Substitutions in a minibinder against a halobacterial DUF5615 protein

The starting design was a helical minibinder of 78 residues, modelled with its first and third helices lying against a DUF5615 domain-containing protein from Halobacteria. All structures and binding outcomes described here were computed, not measured.

Target sequence: MRVLADEHIPPAYVSALRGEGHDIVTVGDEIALGAEDTTLLAYARETDRVILSEDTDFRGADPERKVGDHPGVLACDTAATPGEIATAVRRIEAFADGLMGTVFFVPGNWL

Starting binder sequence: SRPLSNEEQKRINSLLAEVMDTIERAAEENPGLSGEEIVELIKKKMGGKIESFVKNASPAVAEQFMRLFDRIMKKLLQ

Computed backbone of the complex, before any changes:
């Protein structure tokens, strides 16, 4: 899965997801640290990356855009273990060619 | 069109996760079933629950769920 992780995602999560073969770009690599949500949304759309974030809907960052106008969001519970996040994302990858406009809560119901 | 709330998204997540759990259990309990046979079993086991969810949901919620559900069913048929 091609993912854009926001700056608040624990590095251990990024490492666990990369270890399973996911293509992760983090804020700071391609986007300035502290970038607004509208910038993250624009980059995610341009690069066709699912957003990994603690933020669930990004609608507040661009109130003129509909929630479904994004390539997908993995709304992360950072109290979870890296293994729990990796398990949830692996199960969600079953829909890999169709996350557009969807918010998935990880690990949520996916363990 | 109206954006989906977090609660609406959670309801979609919950039902999709149940579909996936049912697929996995069906495959474990019935080794050797084809994808087509699993699709029919999911329709039998979950069809009523899915119909009720879609009937009682807003058009936007129903459409989002059905789009994702159809993708899972298509992957089973590949």
């Amino acid at each position: 899965m091609r993912v854009l992780a926001d700056e608040h995602i624990p590095p251990a999560y990024v490492s666990a997801l990369r270890g399973e073969g996911h293509d992760i770009v983090t804020v700071g690599d391609e986007i300035a640290l502290g970038a607004e949500d509208t910038t993250l949304l624009a980059y995610a759309r341009e690069t066709d990356r699912v957003i990994l974030s603690e933020d669930t809907d990004f609608r507040g960052a661009d109130p003129e855009r509909k929630v479904g106008d994004h390539p997908g969001v993995l709304a992360c519970d950072t109290a979870a273990t890296p293994g729990e996040i990796a398990t949830a994302v692996r199960r969600i990858e079953a829909f890999a060619d169709g996350l557009m406009g969807t918010v998935f809560f990880v690990p949520g119901n996916w363990l | 069109s109206r954006p989906l709330s977090n609660e609406e998204q959670k309801r979609i997540n919950s039902l999709l996760a149940e579909v996936m759990d049912t697929i996995e259990r069906a495959a474990e309990e019935n080794p050797g079933l084809s994808g087509e046979e699993i699709v029919e079993l999911i329709k039998k086991k979950m069809g009523g629950k899915i119909e009720s969810f879609v009937k009682n949901a807003s058009p936007a919620v129903a459409e989002q769920f059905m789009r994702l559900f159809d993708r899972i069913m298509k992957k089973l048929l590949q």

On the binder's first helix, Asn6, Gln9, Lys10 and Asn13 lay along the target strand from Val103 to Phe105. Further on, Leu16 and Ala17 met target Trp110, Met20 met target Phe95, and Asp21 and Glu24 formed salt bridges with target Arg91. The third helix, from Gln64 to Lys75, followed the target's mostly looped stretch from Ala94 to Thr102. Each trial altered the binder and was compared with the best design so far.

The first trial changed Asn13 to Gly and Glu24 to Asp, and it ranked far worse. Asn13 had hydrogen-bonded to the target's backbone at Val103 and Phe105, and to its Trp110. Glycine has no side chain to do this and tends to loosen helices, while aspartate has less reach toward target Arg91. No reliable pose emerged, so either loss could have mattered.

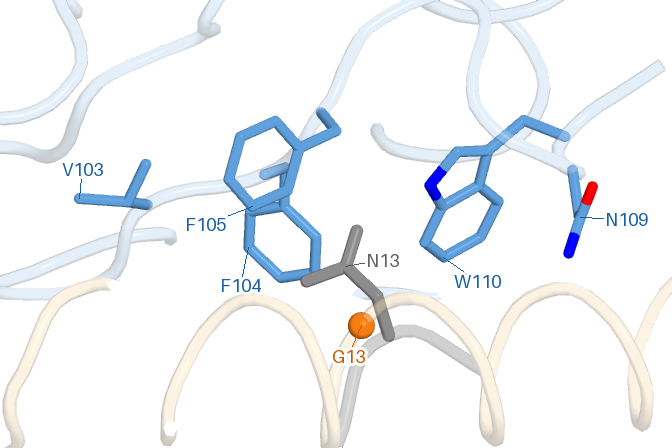
Binder Asn13 to Gly near target Val103, Phe105 and Trp110, with the old side chain gray, the new residue orange and the target's residues blue. Only one of the repeated predictions is pictured each time, with dashes for its possible hydrogen bonds; the description keeps to bonds found in a majority of the models.

Lys10 to Leu with Met20 to Ile was predicted to be harmless but brought no gain. Leu10 still rested on target Phe105 and Ile20 on target Phe95, suggesting that these rings could accept other aliphatic partners. The starting design was retained.

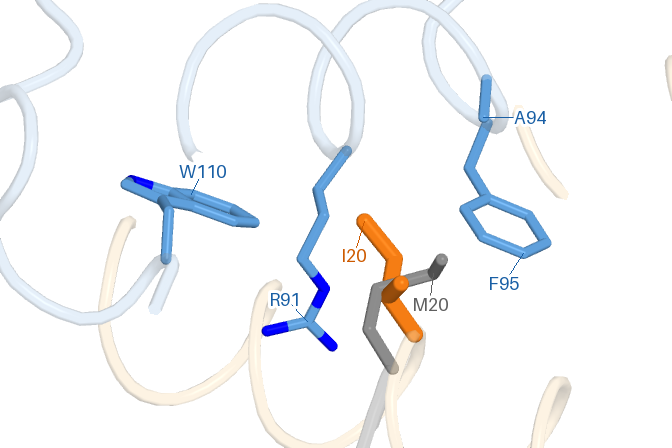
Binder Met20 to Ile beside target Arg91, Phe95 and Trp110.

With Leu16 to Met and Leu68 to Ala, predicted affinity fell sharply. Leu16 had touched target Trp110, and Leu68, on the third helix, had lain against target Thr102. The variant could not be placed with confidence. Methionine keeps roughly the bulk of leucine, so the much smaller alanine was the likelier cause.

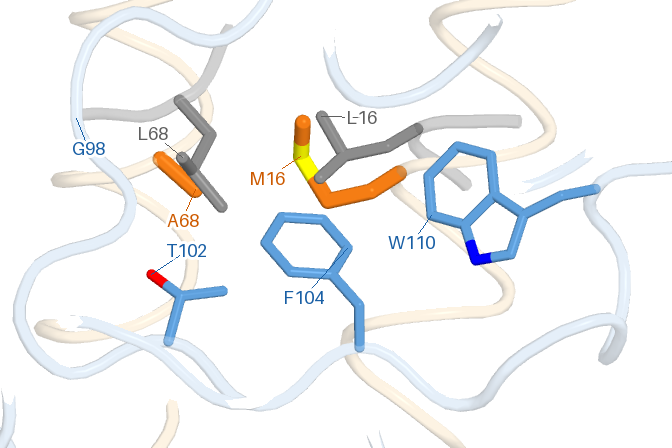
Binder Leu16 to Met and Leu68 to Ala, with target Thr102, Phe104 and Trp110.

Pairing Asn6 to Asp with Leu16 to Met left the ranking about the same. Asp6 preserved the hydrogen bond to target Thr56, and Met16 reached target Phe95 as well as Trp110. Neither was kept, but the tolerance of Met16 here pointed further toward Ala68 as the problem in the preceding trial.

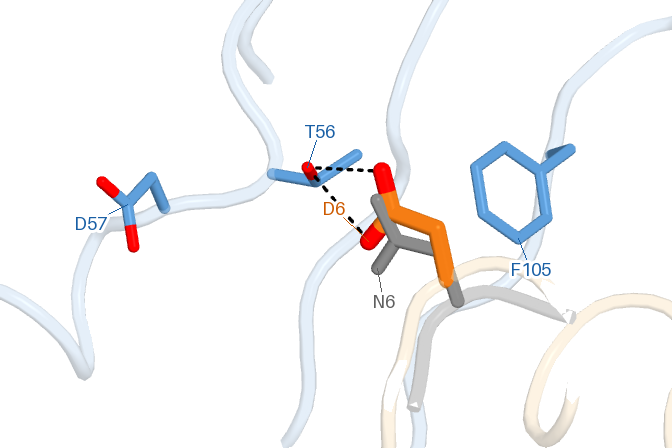
Binder Asn6 to Asp near target Thr56, Asp57 and Phe105.

Lys10 to Asn and Ala17 to Glu were predicted to diminish binding greatly. No dependable pose was found. Ala17 had sat against target Asn109 and Trp110, where a longer, charged side chain may have been hard to accommodate. Asparagine also offers less hydrocarbon than lysine to lay on target Phe105.

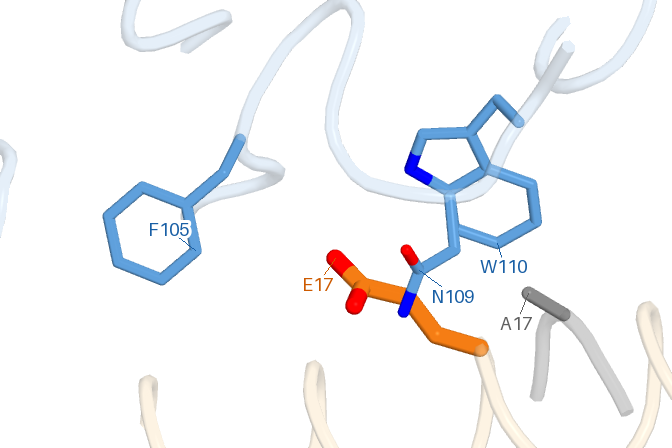
Binder Ala17 to Glu beside target Phe105, Asn109 and Trp110.

The trial of Lys10 to Tyr and Lys75 to Met ranked about level with the starting design, which stayed in place. Tyr10 maintained the contact with target Phe105. Met75, late in the third helix, still touched target Ala94 but gave up the hydrogen bond to its backbone and the salt bridge to target Asp97. Those polar links seemed dispensable, or were offset by new packing on target Phe95 elsewhere.

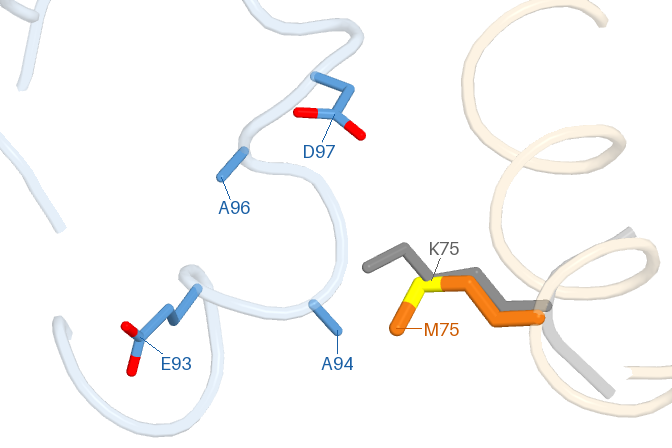
Binder Lys75 to Met near target Glu93, Ala94 and Asp97.

Gln9 to Tyr with Lys10 to Arg ranked far better and became the best design so far. Tyr9 retained the contacts with target Val103 and Phe105 and extended to Thr102, while Arg10 lay on Phe105 as lysine had. Binder Leu68 also gained target Leu99 and Met100. A broad aromatic ring covering more of the strand was a plausible reason, although neither substitution was tested alone.

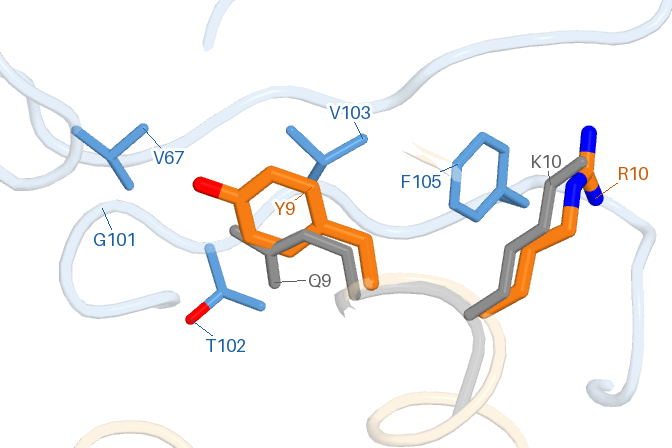
Binder Gln9 to Tyr and Lys10 to Arg, with target Thr102, Val103 and Phe105.

On that new background, Met20 to Tyr and Glu40 to Ala ranked lower. Tyr20 touched target Phe95 and Trp110, and position 40, on the second helix, had no lasting contact with the target in either form. The contacts did not explain the decline, though a rigid ring may have fitted less comfortably than flexible methionine.

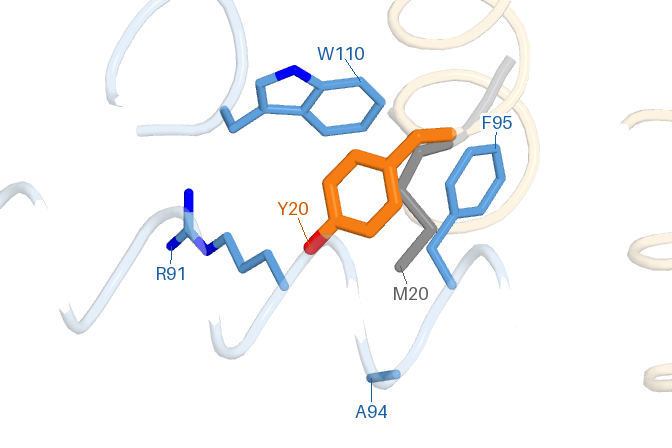
Binder Met20 to Tyr beside target Arg91, Phe95 and Trp110.

Leu4 to Asp with Leu68 to Thr was predicted to be very harmful. Leu4, in the binder's opening loop, had only grazed target Arg59, but Leu68 had nestled among target Leu99, Met100, Thr102 and Phe104. Thr68 replaced that packing with a hydrogen bond to target Thr102, and the binder shifted. A small polar side chain was probably a poor match for this largely nonpolar patch.

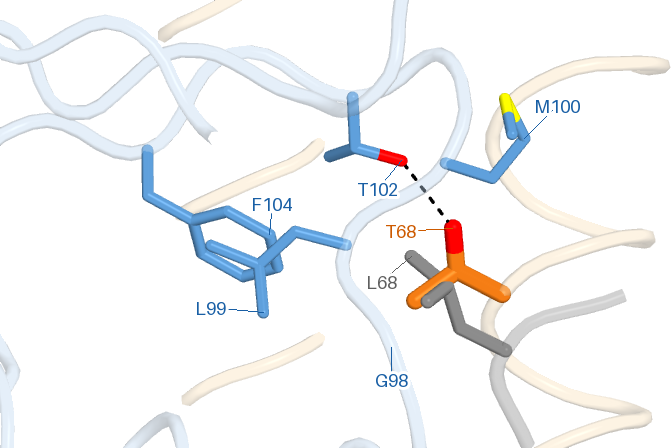
Binder Leu68 to Thr among target Leu99, Met100, Thr102 and Phe104.

After Ser1 to Phe and Arg71 to Tyr, predicted affinity fell. Phe1, at the binder's tip, found no steady partner. On the third helix, Arg71 had made a salt bridge and a backbone hydrogen bond with target Asp97. Tyr71 lay against target Phe95 and Asp97 but made neither link, so the loss of charge pairing may have been the cost.

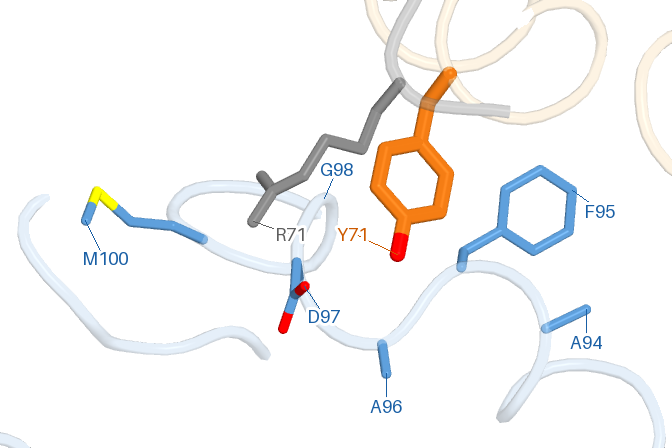
Binder Arg71 to Tyr near target Phe95, Asp97 and Met100.

The design with Leu4 to Phe and Asn13 to Tyr ranked far lower. It had no trustworthy pose from which to read new contacts. Leu4 had been peripheral, whereas the amide of Asn13 could both donate and accept hydrogen bonds along the target strand. A bulky phenol was unlikely to reproduce that geometry.

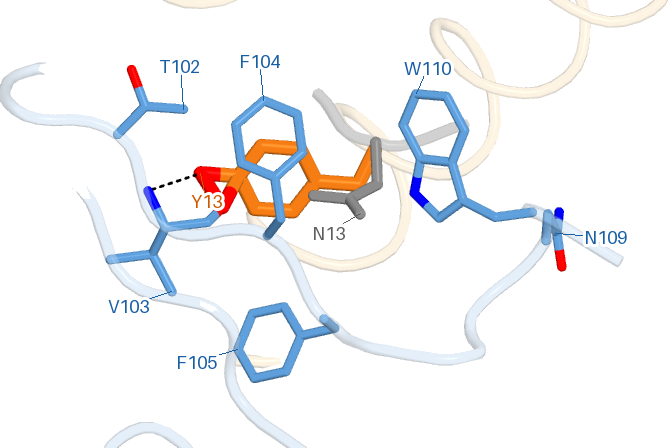
Binder Asn13 to Tyr beside target Val103, Phe104, Phe105 and Trp110.

Changing Leu16 to Ala and Leu68 to Gly caused a steep fall in predicted affinity. Ala16 touched target Phe95 and Trp110 but no longer Phe104, and Gly68 lost the packing around target Met100, merely brushing Phe95. Neighbors on the third helix also lost hold of the target loop. Removing both leucines probably hollowed out the hydrophobic center of the interface.

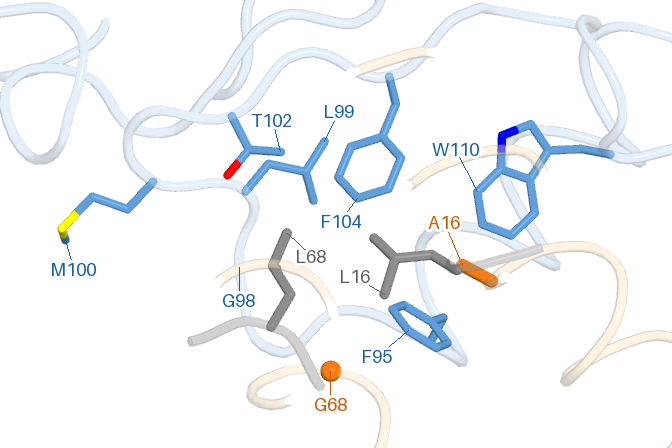
Binder Leu68 to Gly and Leu16 to Ala, with target Phe95, Met100, Phe104 and Trp110.

Pro3 to His together with Asn6 to Asp was predicted to boost binding, and both were carried forward. His3, in the opening loop, added a hydrogen bond to the backbone of target Arg59. Asp6 formed a salt bridge with that arginine while keeping its bond to target Thr56. Asp6 had brought no gain in an earlier pairing, so the benefit may have depended on His3 or on the changed background.

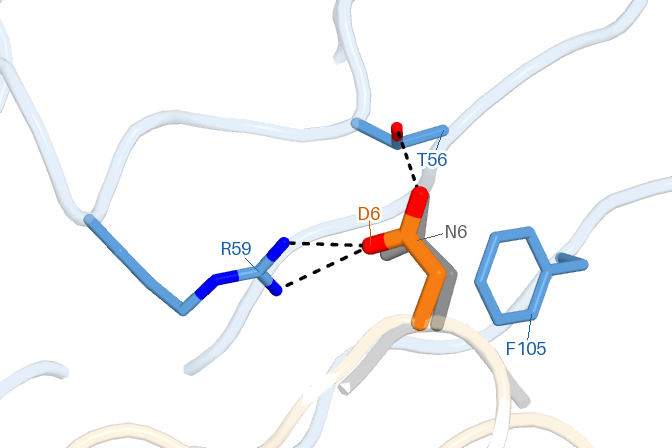
Binder Asn6 to Asp near target Thr56, Arg59 and Phe105.

Leu4 to Tyr and Asn13 to Met ranked far worse than the updated design. Tyr4 made no persistent contact. Met13 lay against target Phe104 and Trp110, but the hydrogen bonds of asparagine were gone, the binder moved, and its Asp6 parted from target Thr56. Nonpolar contact alone appeared insufficient at position 13.

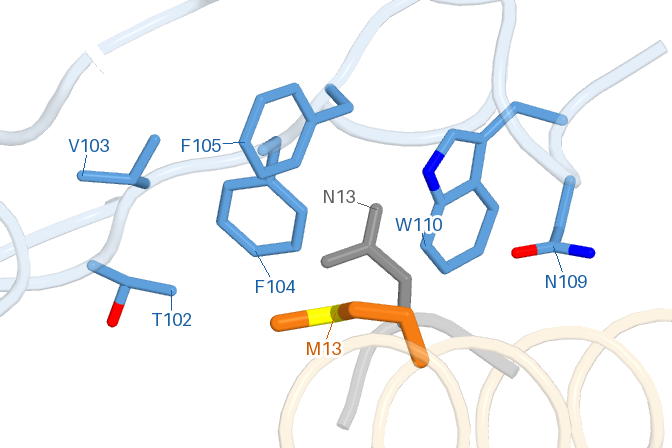
Binder Asn13 to Met beside target Val103, Phe104, Phe105 and Trp110.

Next, Ala17 to Leu and Arg67 to Trp were predicted to be strongly harmful. Leu17 met the same target residues as alanine, Asn109 and Trp110. Trp67 rested on target Gly98 and Met100 without arginine's hydrogen bond to the Met100 backbone. Binder Asp6, Met20 and Leu68 also lost contacts, suggesting that extra bulk at one or both sites disturbed the fit.

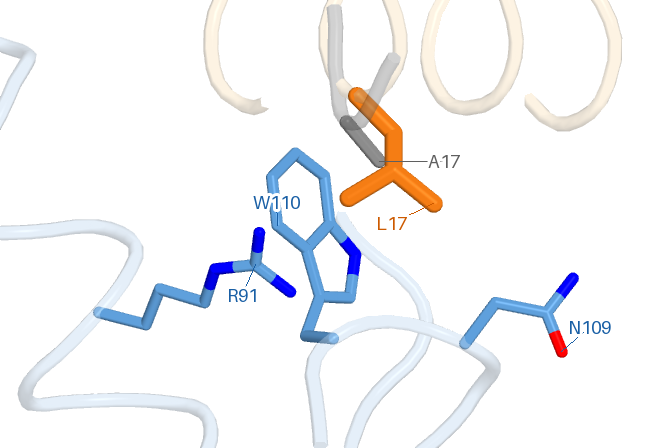
Binder Ala17 to Leu near target Arg91, Asn109 and Trp110.

With Asn13 to Gln and Ile23 to Val, the design ranked lower. Gln13 kept the hydrogen bonds to the target strand but lost the one to target Trp110, and the pose shifted. Val23, further along the first helix, fell short of target Phe95, which isoleucine had touched. Keeping an amide may explain why this decline was milder than in the earlier trials at position 13.

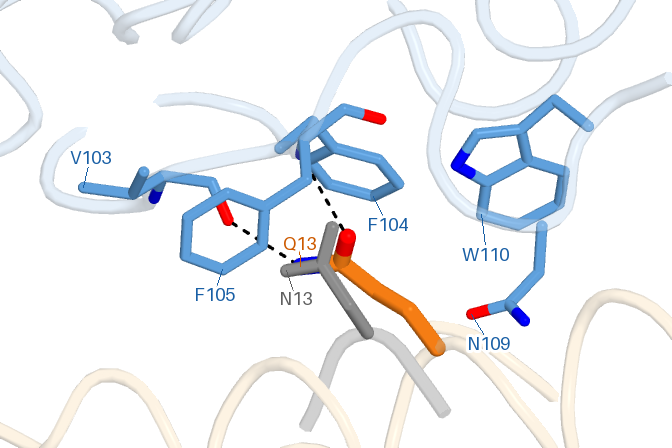
Binder Asn13 to Gln beside target Val103, Phe105 and Trp110.

Tyr9 to Ala with Asn13 to Thr was predicted to diminish binding severely. Ala9 scarcely reached target Val103 and Phe105, and Thr13 touched target Phe104 with none of asparagine's hydrogen bonds. Both the packing and the polar attachment to the strand were thus reduced at once, and their shares could not be separated.

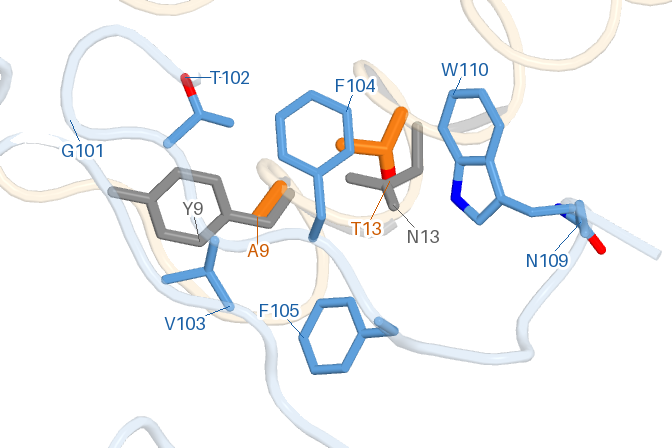
Binder Asn13 to Thr and Tyr9 to Ala, with target Val103, Phe104 and Phe105.

Ser14 to Ala and Leu77 to Ala were predicted to be helpful and were kept. Their own contacts did not show why: position 14 only skimmed target Asn109 before and after, and position 77 had no steady target partner. Elsewhere, binder His3, Ile72 and Lys75 gained contacts with target Gly60, Ala96 and Glu93, respectively. Alanine favors a helix more than serine does, which may have contributed.

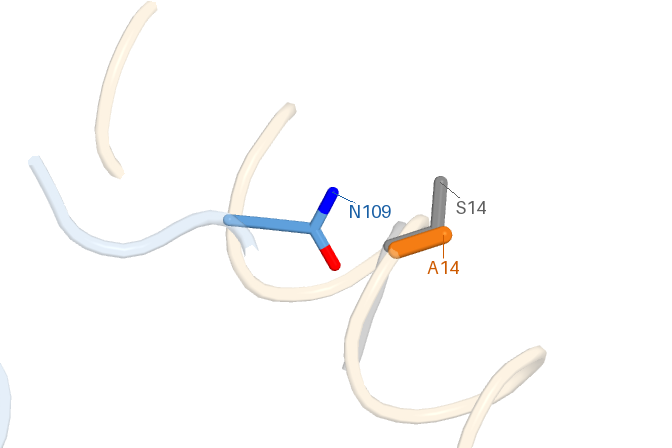
Binder Ser14 to Ala near target Asn109.

The trial of Leu16 to Val and Asp21 to Glu ranked worse. Leu16 had spanned target Phe95, Phe104 and Trp110, whereas the shorter valine reached only Trp110. Glu21 lost the salt bridge to target Arg91 despite keeping its charge, and binder Asn13 lost its bond to target Trp110. Side-chain length apparently mattered at one or both positions.

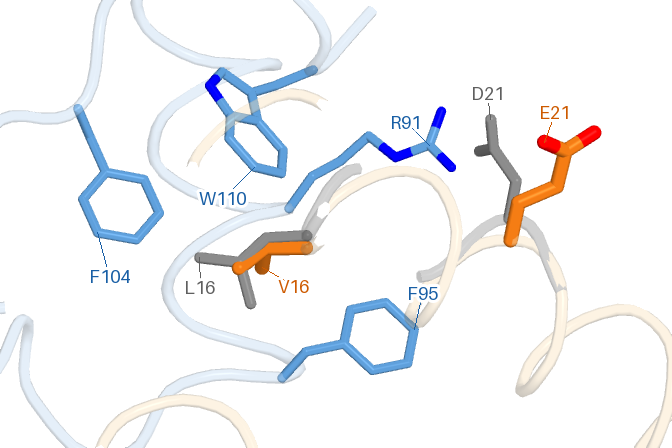
Binder Leu16 to Val and Asp21 to Glu, with target Arg91, Phe95, Phe104 and Trp110.

The best design overall combined Pro3 to His, Asn6 to Asp, Gln9 to Tyr, Lys10 to Arg, Ser14 to Ala and Leu77 to Ala. It ranked far better than the start, and its interface was predicted with confidence.

Final binder sequence: SRHLSDEEYRRINALLAEVMDTIERAAEENPGLSGEEIVELIKKKMGGKIESFVKNASPAVAEQFMRLFDRIMKKLAQ

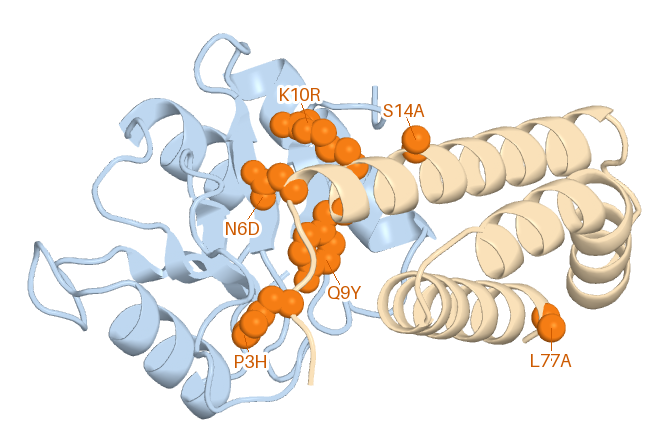
The whole final complex, with the target pale blue, the binder pale orange and the side chains that differ from the start as orange spheres.

Against this target, the predictions favored a binder that both covered the Val103 to Phe105 strand and hydrogen-bonded to its backbone. Binder Tyr9, introduced with Arg10, supplied the cover, and Asn13 supplied a short amide; every trial that replaced Asn13 ranked lower. They also favored substantial aliphatic side chains at binder positions 16 and 68, with Leu16 among the target's aromatic rings and Leu68 against its Leu99, Met100 and Phe104. Methionine or isoleucine suited position 20, and small alanine appeared to suit position 17 beside target Trp110.

Around this center, the predictions favored binder His3 and Asp6 near the target loop from Thr56 to Gly60, Asp21 and Glu24 opposite target Arg91, and Arg71 opposite target Asp97. Binder positions 10 and 75 tolerated some variety. Because substitutions came in pairs, these preferences remained inferences, but the predictions argued against replacing Asn13, shrinking positions 9, 16 or 68, adding bulk or charge at 17, and placing aromatic rings at 20, 67 or 71.